Scientist: The target is a UPF0302 domain-containing protein from Abiotrophia: MINKHQRKRQFIAWLLQHYRHANPTVNYFLEFLMVQPDYIQYVEFSDQVEYASHGVYISYVEQTAVPFRYYKEGKSYSSCEQAFHDLRLNAQGAQPVTFYIELNIPDYIATLYRYDLFTQPDYLPEDSAFLDQLEMGLTQVTRQVRRKQLKEQVDLALDQGAFDIVNQLLNQLEELEGHDQDY

The starting nanobody, numbered sequentially, is: QLQLVESGGGLVQAGGSLRLSCTASGFNNPAGWFRQGPGKEREFVASISPLGYFTYYADSVKGRFTISRDNAKNTLYLQMNSLKSEDTAVYYCAAIDPRRPFDMRSPESYNYWGKGTRVTVSS

Folding the sequences together gives this model.
Amino acid sequence: MINKHQRKRQFIAWLLQHYRHANPTVNYFLEFLMVQPDYIQYVEFSDQVEYASHGVYISYVEQTAVPFRYYKEGKSYSSCEQAFHDLRLNAQGAQPVTFYIELNIPDYIATLYRYDLFTQPDYLPEDSAFLDQLEMGLTQVTRQVRRKQLKEQVDLALDQGAFDIVNQLLNQLEELEGHDQDY
Amino acid sequence: QLQLVESGGGLVQAGGSLRLSCTASGFNNPAGWFRQGPGKEREFVASISPLGYFTYYADSVKGRFTISRDNAKNTLYLQMNSLKSEDTAVYYCAAIDPRRPFDMRSPESYNYWGKGTRVTVSS
Repeated sequence: MINKHQRKRQFIAWLLQHYRHANPTVNYFLEFLMVQPDYIQYVEFSDQVEYASHGVYISYVEQTAVPFRYYKEGKSYSSCEQAFHDLRLNAQGAQPVTFYIELNIPDYIATLYRYDLFTQPDYLPEDSAFLDQLEMGLTQVTRQVRRKQLKEQVDLALDQGAFDIVNQLLNQLEELEGHDQDY
Repeated sequence: QLQLVESGGGLVQAGGSLRLSCTASGFNNPAGWFRQGPGKEREFVASISPLGYFTYYADSVKGRFTISRDNAKNTLYLQMNSLKSEDTAVYYCAAIDPRRPFDMRSPESYNYWGKGTRVTVSS
């Protein structure tokens, strides 16, 4: 298994090959993370980062009203330079904290699961109704991603002639679909 | 600490081409080219991100100039085609210290500068 730093670098390399942000500082910020292990180790990819103590939202939607946002302890900034500055200071500090990045790109969550990089938000408000809705949404997305991964693994196992593995994967796929219907 | 050394400048006829090079030990910074014509302020020409994923050009050189880099050789290049008399200037290689906020198009963001190489375009 490739370690997490390498997976983060591979994901960012994939991102930079497919997307160009209108703000040059955002493009450089992401490229900088690829070459700086001192900083990338404090970066995780997640969702709803506006609730994190240090959240970075980056949108690649054309003409979006919010192409970039940095959330810091309940305040927000439009400046990527501020986020970059704070990340560098964090890496030099005595008790570094995690910065959470969210990207608005197609298939974001599925792509993160493919790299084994999605980090569960540990910063969401304690509202039981909200947490229940979030769990249902995450469960649905997780089931879709897992279903796709199992189908890809079945195809790979068939190509390799590993029929014992195919049977195990098909059983897991059937259990996943039955579980969804019962609950 | 980063010492940038330019080469490749010279005299060229209008419509001609010239390739500038810039080398430095451990050259993995965001980097670019600026130029200063006679009696003018230094202006942005082109810049390139450390891994080359992104390039930026002044409008006056788009389509004619190409910035590139070879990190294995620690070298930055500026290929200048279809040269015009207004391209006559001293060309400077520059690099950014990425430990502070910066803008790759702004000369104020560049911390390291070469001594420059002269390009003269005769009409």

Colleague: Every structure and effect on binding here is computed by a prediction model rather than measured.

Scientist: The first trial makes L51M and F54Y in the binder. What do the original residues touch, and what happens?

Colleague: The starting design has no reliable placement on the target, so no contacts can be assigned. The pair is predicted to impair binding. The variant cannot be placed with confidence either, which leaves the cause unknown.

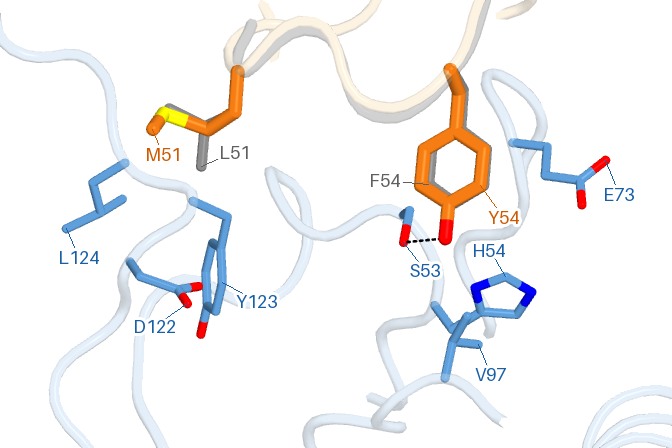
Binder mutations L51M and F54Y, with old side chains in gray, new ones in orange and target residues, including H54, E73 and Y123, in blue. Each close-up shows one of several predicted models, with close polar atoms joined by dashes; the text counts only contacts that most of the models share.

Scientist: What about Y53R on the starting design?

Colleague: The tyrosine's partners are likewise unknown. Predicted binding is weaker with arginine. Exchanging an aromatic ring for a flexible, charged chain yields no clear binding mode to interpret.

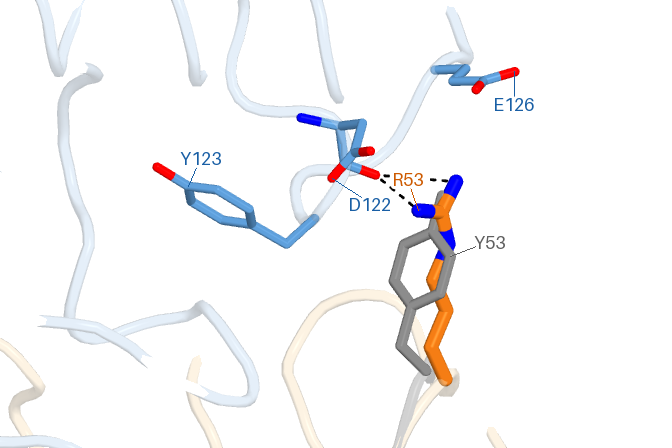
Binder mutation Y53R, with target residues D122, Y123 and E126.

Scientist: And Y53L, which puts a hydrophobic residue there?

Colleague: Against the same unplaced tyrosine, leucine is expected to reduce affinity. The complex remains uncertain, though the two trials suggest that tyrosine offers something both replacements lack.

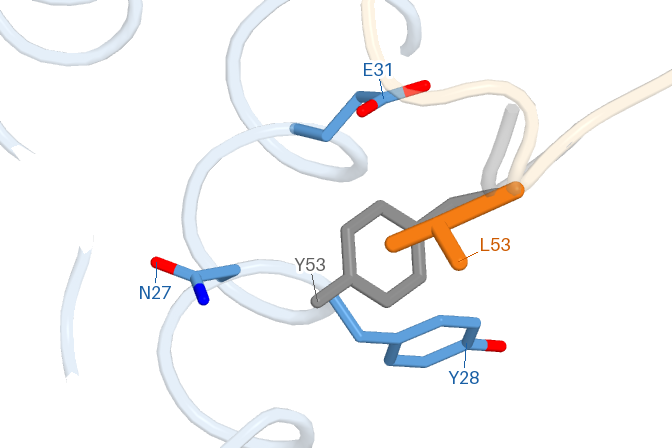
Binder mutation Y53L, with target residues N27, Y28 and E31.

Scientist: How do L51W and F102Y fare together?

Colleague: Neither old residue has dependable contacts, and the predicted effect is negative. Both side chains grow, but without a credible placement I cannot say which matters. The starting design stays.

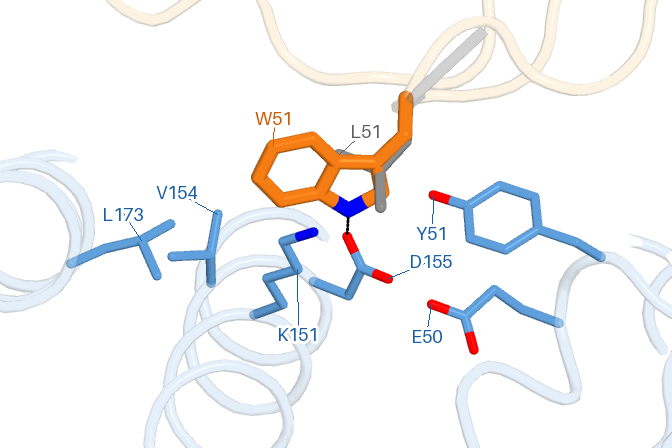
Binder mutation L51W, with target residues including Y51, V154 and L173.

Scientist: Next come R99F and M104F, in the binder's CDR3 loop.

Colleague: Again, the old residues have no known partners. This pair is predicted to improve binding and is carried forward. The binder now has a defined site: its F99 lies against target F32, Y39, F84 and R88, and its F104 rests on target P24. Aromatic rings plausibly suit these largely hydrophobic surfaces, but neither mutation can be credited alone.

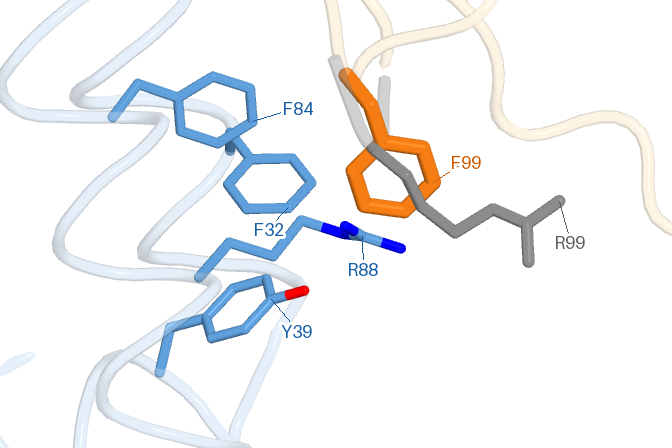
Binder mutation R99F, with target residues F32, Y39, F84 and R88.

Scientist: On that background, what does F54H do?

Colleague: Binder F54 sits against target L16, R20 and N27. With histidine, predicted binding is stronger, giving the best design so far. H54 keeps those contacts and adds hydrogen bonds to the backbone of target L16 and Y19. The likely advantage is a flat ring that also has nitrogens, able to pair with backbone groups where a target helix gives way to a loop.

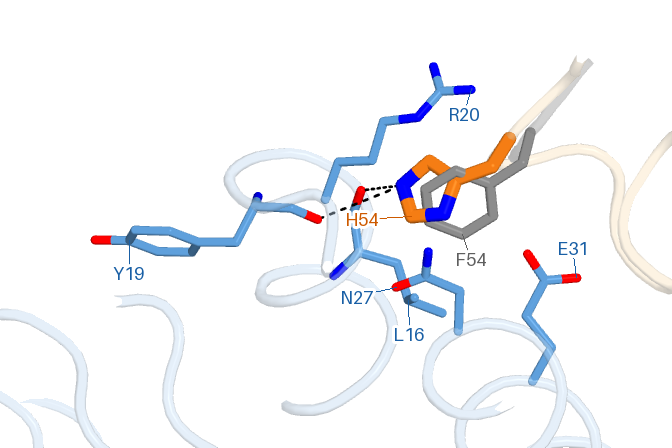
Binder mutation F54H, with target residues L16, Y19, R20, N27 and E31.

Scientist: What happens next door with Y53P?

Colleague: Binder Y53 now spans target A13, L16, Q17, E31 and M34, all in helices. Proline is predicted to impair binding severely, so tyrosine stays. The variant has no trustworthy placement. Proline probably cannot reach across that surface, and its constrained backbone may also distort the binder's loop.

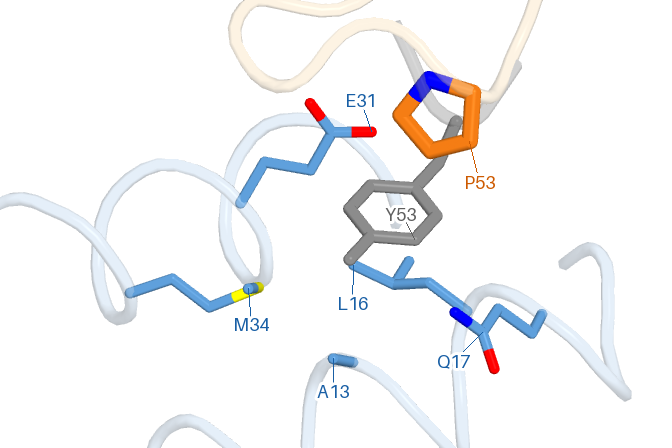
Binder mutation Y53P, with target residues A13, L16, Q17, E31 and M34.

Scientist: And L51R combined with F99M?

Colleague: Binder L51 touches target E31, M34 and V35, with a backbone hydrogen bond to E31, while binder F99 leans on target R88 in this design. Predicted binding is much weaker, and both mutations are dropped. The model no longer settles on a clear complex. A charge beside the target's nonpolar M34 and V35 could be responsible, as could losing the ring at binder position 99.

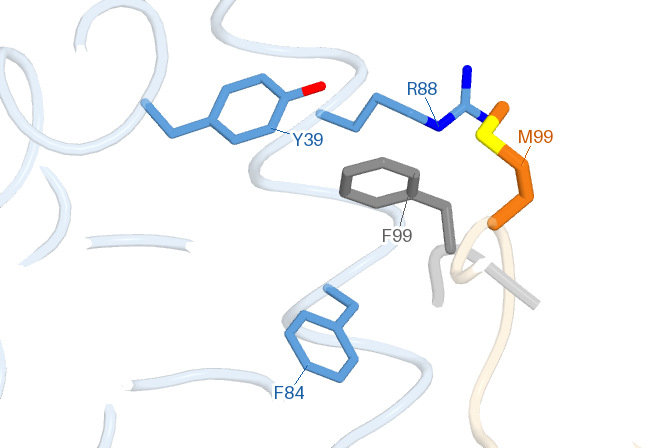
Binder mutation F99M, with target residues Y39, F84 and R88.

Scientist: What does the Y56V trial show?

Colleague: Binder Y56 nestles among target R20, P24 and Y28 and hydrogen-bonds to N27. The predicted effect is strongly negative, so Y56 is retained. With valine, the binder's position becomes uncertain. This short side chain has neither a ring nor a hydroxyl, so it presumably gives up both packing and the hydrogen bond.

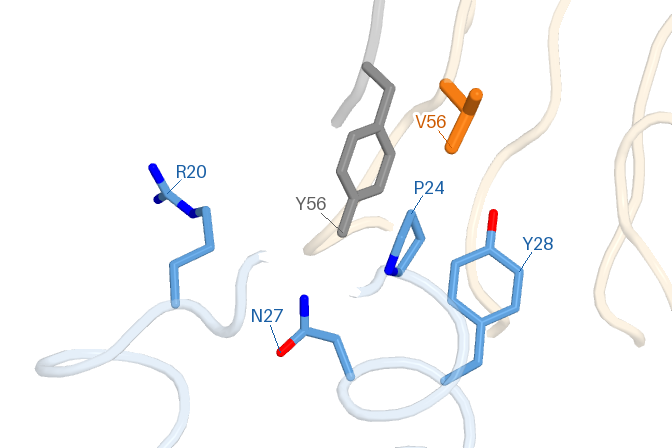
Binder mutation Y56V, with target residues R20, P24, N27 and Y28.

Scientist: S49T adds a methyl group. How does that turn out?

Colleague: Binder S49 contacts target Y28 and hydrogen-bonds to E31. Threonine is expected to enhance affinity and joins the best design so far. It preserves the hydrogen bond, while its packing shifts from target Y28 to E31. Its branched side chain may hold the hydroxyl more steadily toward the glutamate.

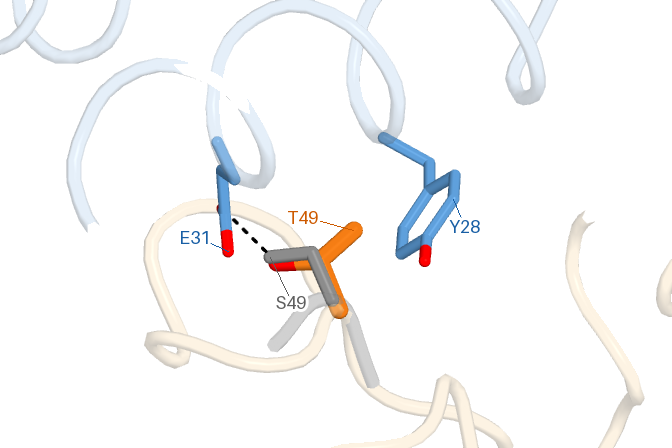
Binder mutation S49T, with target residues Y28 and E31.

Scientist: Back in CDR3, what about F102S?

Colleague: Binder F102 lies against target T25 and Y28. Predicted binding is essentially unchanged, and the mutation is not adopted. S102 makes a backbone hydrogen bond to target T25, and elsewhere binder H54 picks up contact with target L16. These gains may offset the lost ring.

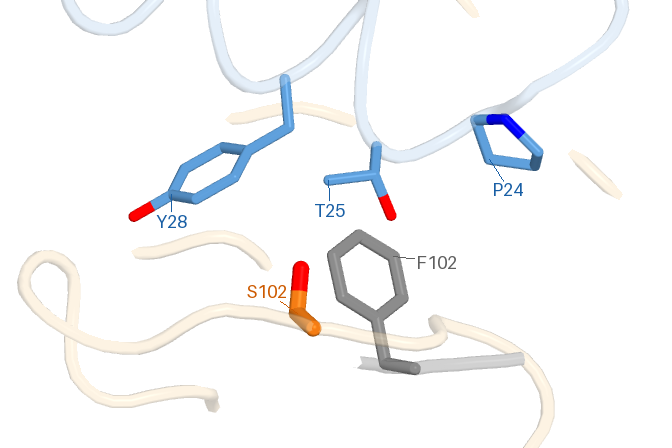
Binder mutation F102S, with target residues P24, T25 and Y28.

Scientist: Suppose F102S comes with G52S and S106R.

Colleague: Beforehand, binder G52 only grazes target E31, F102 still meets target T25 and Y28, and S106 has no consistent partner. Together, the mutations are predicted to improve binding, and all three are kept. S102 again forms its backbone bond to target T25, while S52 remains marginal and R106 finds no lasting contact.

Other binder residues adjust: H54 gains a hydrogen bond to target N27, and P101 trades target E81 for Y28 and F84. Since F102S alone is neutral, the benefit seems to need at least one of its companions, perhaps through a change in how the loops sit.

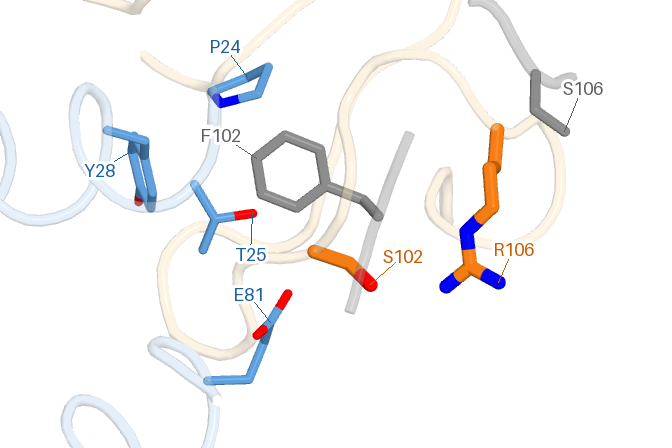
Binder mutations F102S and S106R, with target residues P24, T25, Y28 and E81.

Scientist: What is the result of R105Y?

Colleague: Binder R105 rests on target P24. Predicted binding is much stronger with tyrosine, making this the best design so far. Y105 touches the same proline, so the contacts alone do not explain the size of the gain. Aromatic faces often stack well on proline rings, and tyrosine may provide a better fit than flexible, charged arginine.

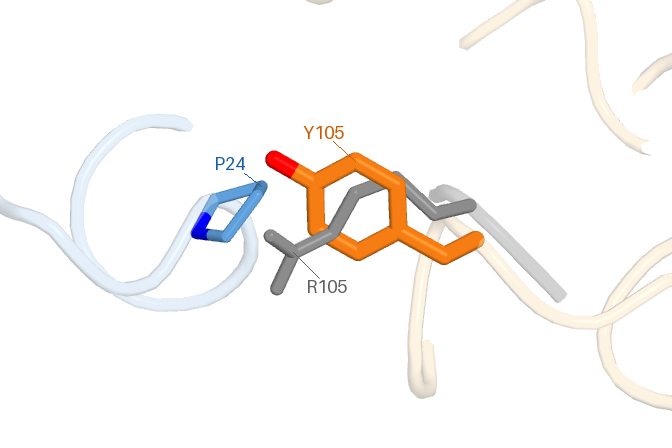
Binder mutation R105Y, with target residue P24.

Scientist: How about P30Y with P50I?

Colleague: Both binder prolines press against target Y28. Replacing them is expected to reduce affinity greatly, so they stay. Y30 and I50 still touch target Y28, and I50 even adds a backbone hydrogen bond to target E31, so the contacts do not account for the loss. One or both prolines may maintain loop shape, or the larger replacements may crowd the site.

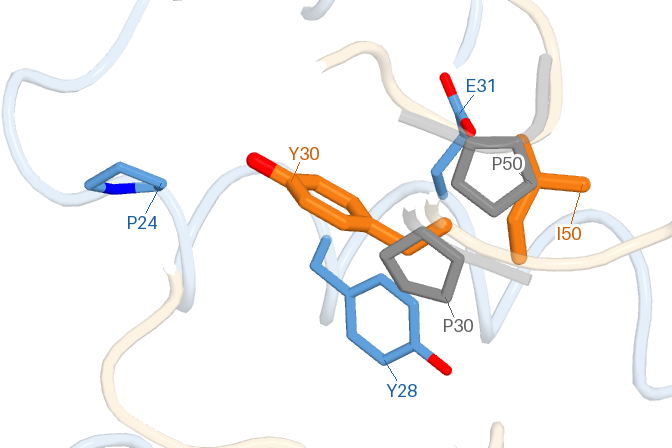
Binder mutations P30Y and P50I, with target residues P24, Y28 and E31.

Scientist: And Y53K?

Colleague: Binder Y53 still covers target A13, L16, Q17, E31 and M34, with a backbone hydrogen bond to E31. Lysine has a large negative predicted effect and is discarded. K53 retains only the packing and backbone bond with target E31. Binder H54 also loses its packing against target L16 and its bond to the Y19 backbone. Any attraction to the glutamate apparently cannot replace a broad ring, a reading consistent with the arginine, leucine and proline trials.

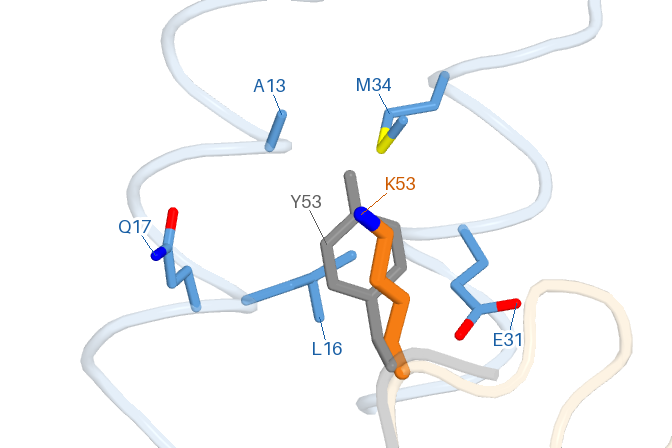
Binder mutation Y53K, with target residues A13, L16, Q17, E31 and M34.

Scientist: Which design is best overall?

Colleague: The one carrying S49T, G52S, F54H, R99F, F102S, M104F, R105Y and S106R. Its predicted binding is far stronger than the starting design's, and its interface is modelled with confidence. Its sequence is: QLQLVESGGGLVQAGGSLRLSCTASGFNNPAGWFRQGPGKEREFVASITPLSYHTYYADSVKGRFTISRDNAKNTLYLQMNSLKSEDTAVYYCAAIDPFRPSDFYRPESYNYWGKGTRVTVSS

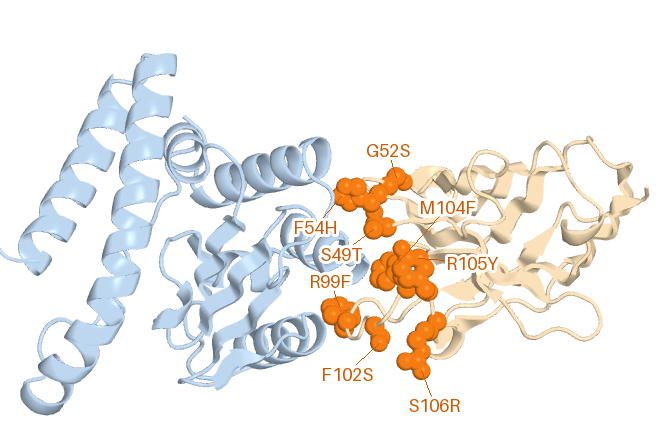
The final complex, with the target in pale blue, the binder in pale orange and side chains that differ from the start as orange spheres.

Scientist: So what does this target want from a binder?

Colleague: The predictions favor rings laid across a mostly helical surface, supported by well-placed hydrogen bonds. In the binder's CDR2 region, that means tyrosine at 53 to span target L16 and M34, histidine at 54 to reach the target backbone at L16 and Y19, and tyrosine at 56 to meet target R20, P24 and N27. Threonine at 49 supplies a hydroxyl for target E31, and leucine at 51 covers target V35.

In CDR3, they favor tyrosine at 105 against target P24. Phenylalanines at 99, by target F32 and R88, and at 104, by target P24 and Y28, are supported as a pair. Binder position 102 can be small and polar.

They argue against removing the tyrosine at 53 or shrinking the one at 56. Replacing the prolines at 30 and 50 together is also disfavored, as is combining a charge at 51 with loss of the ring at 99.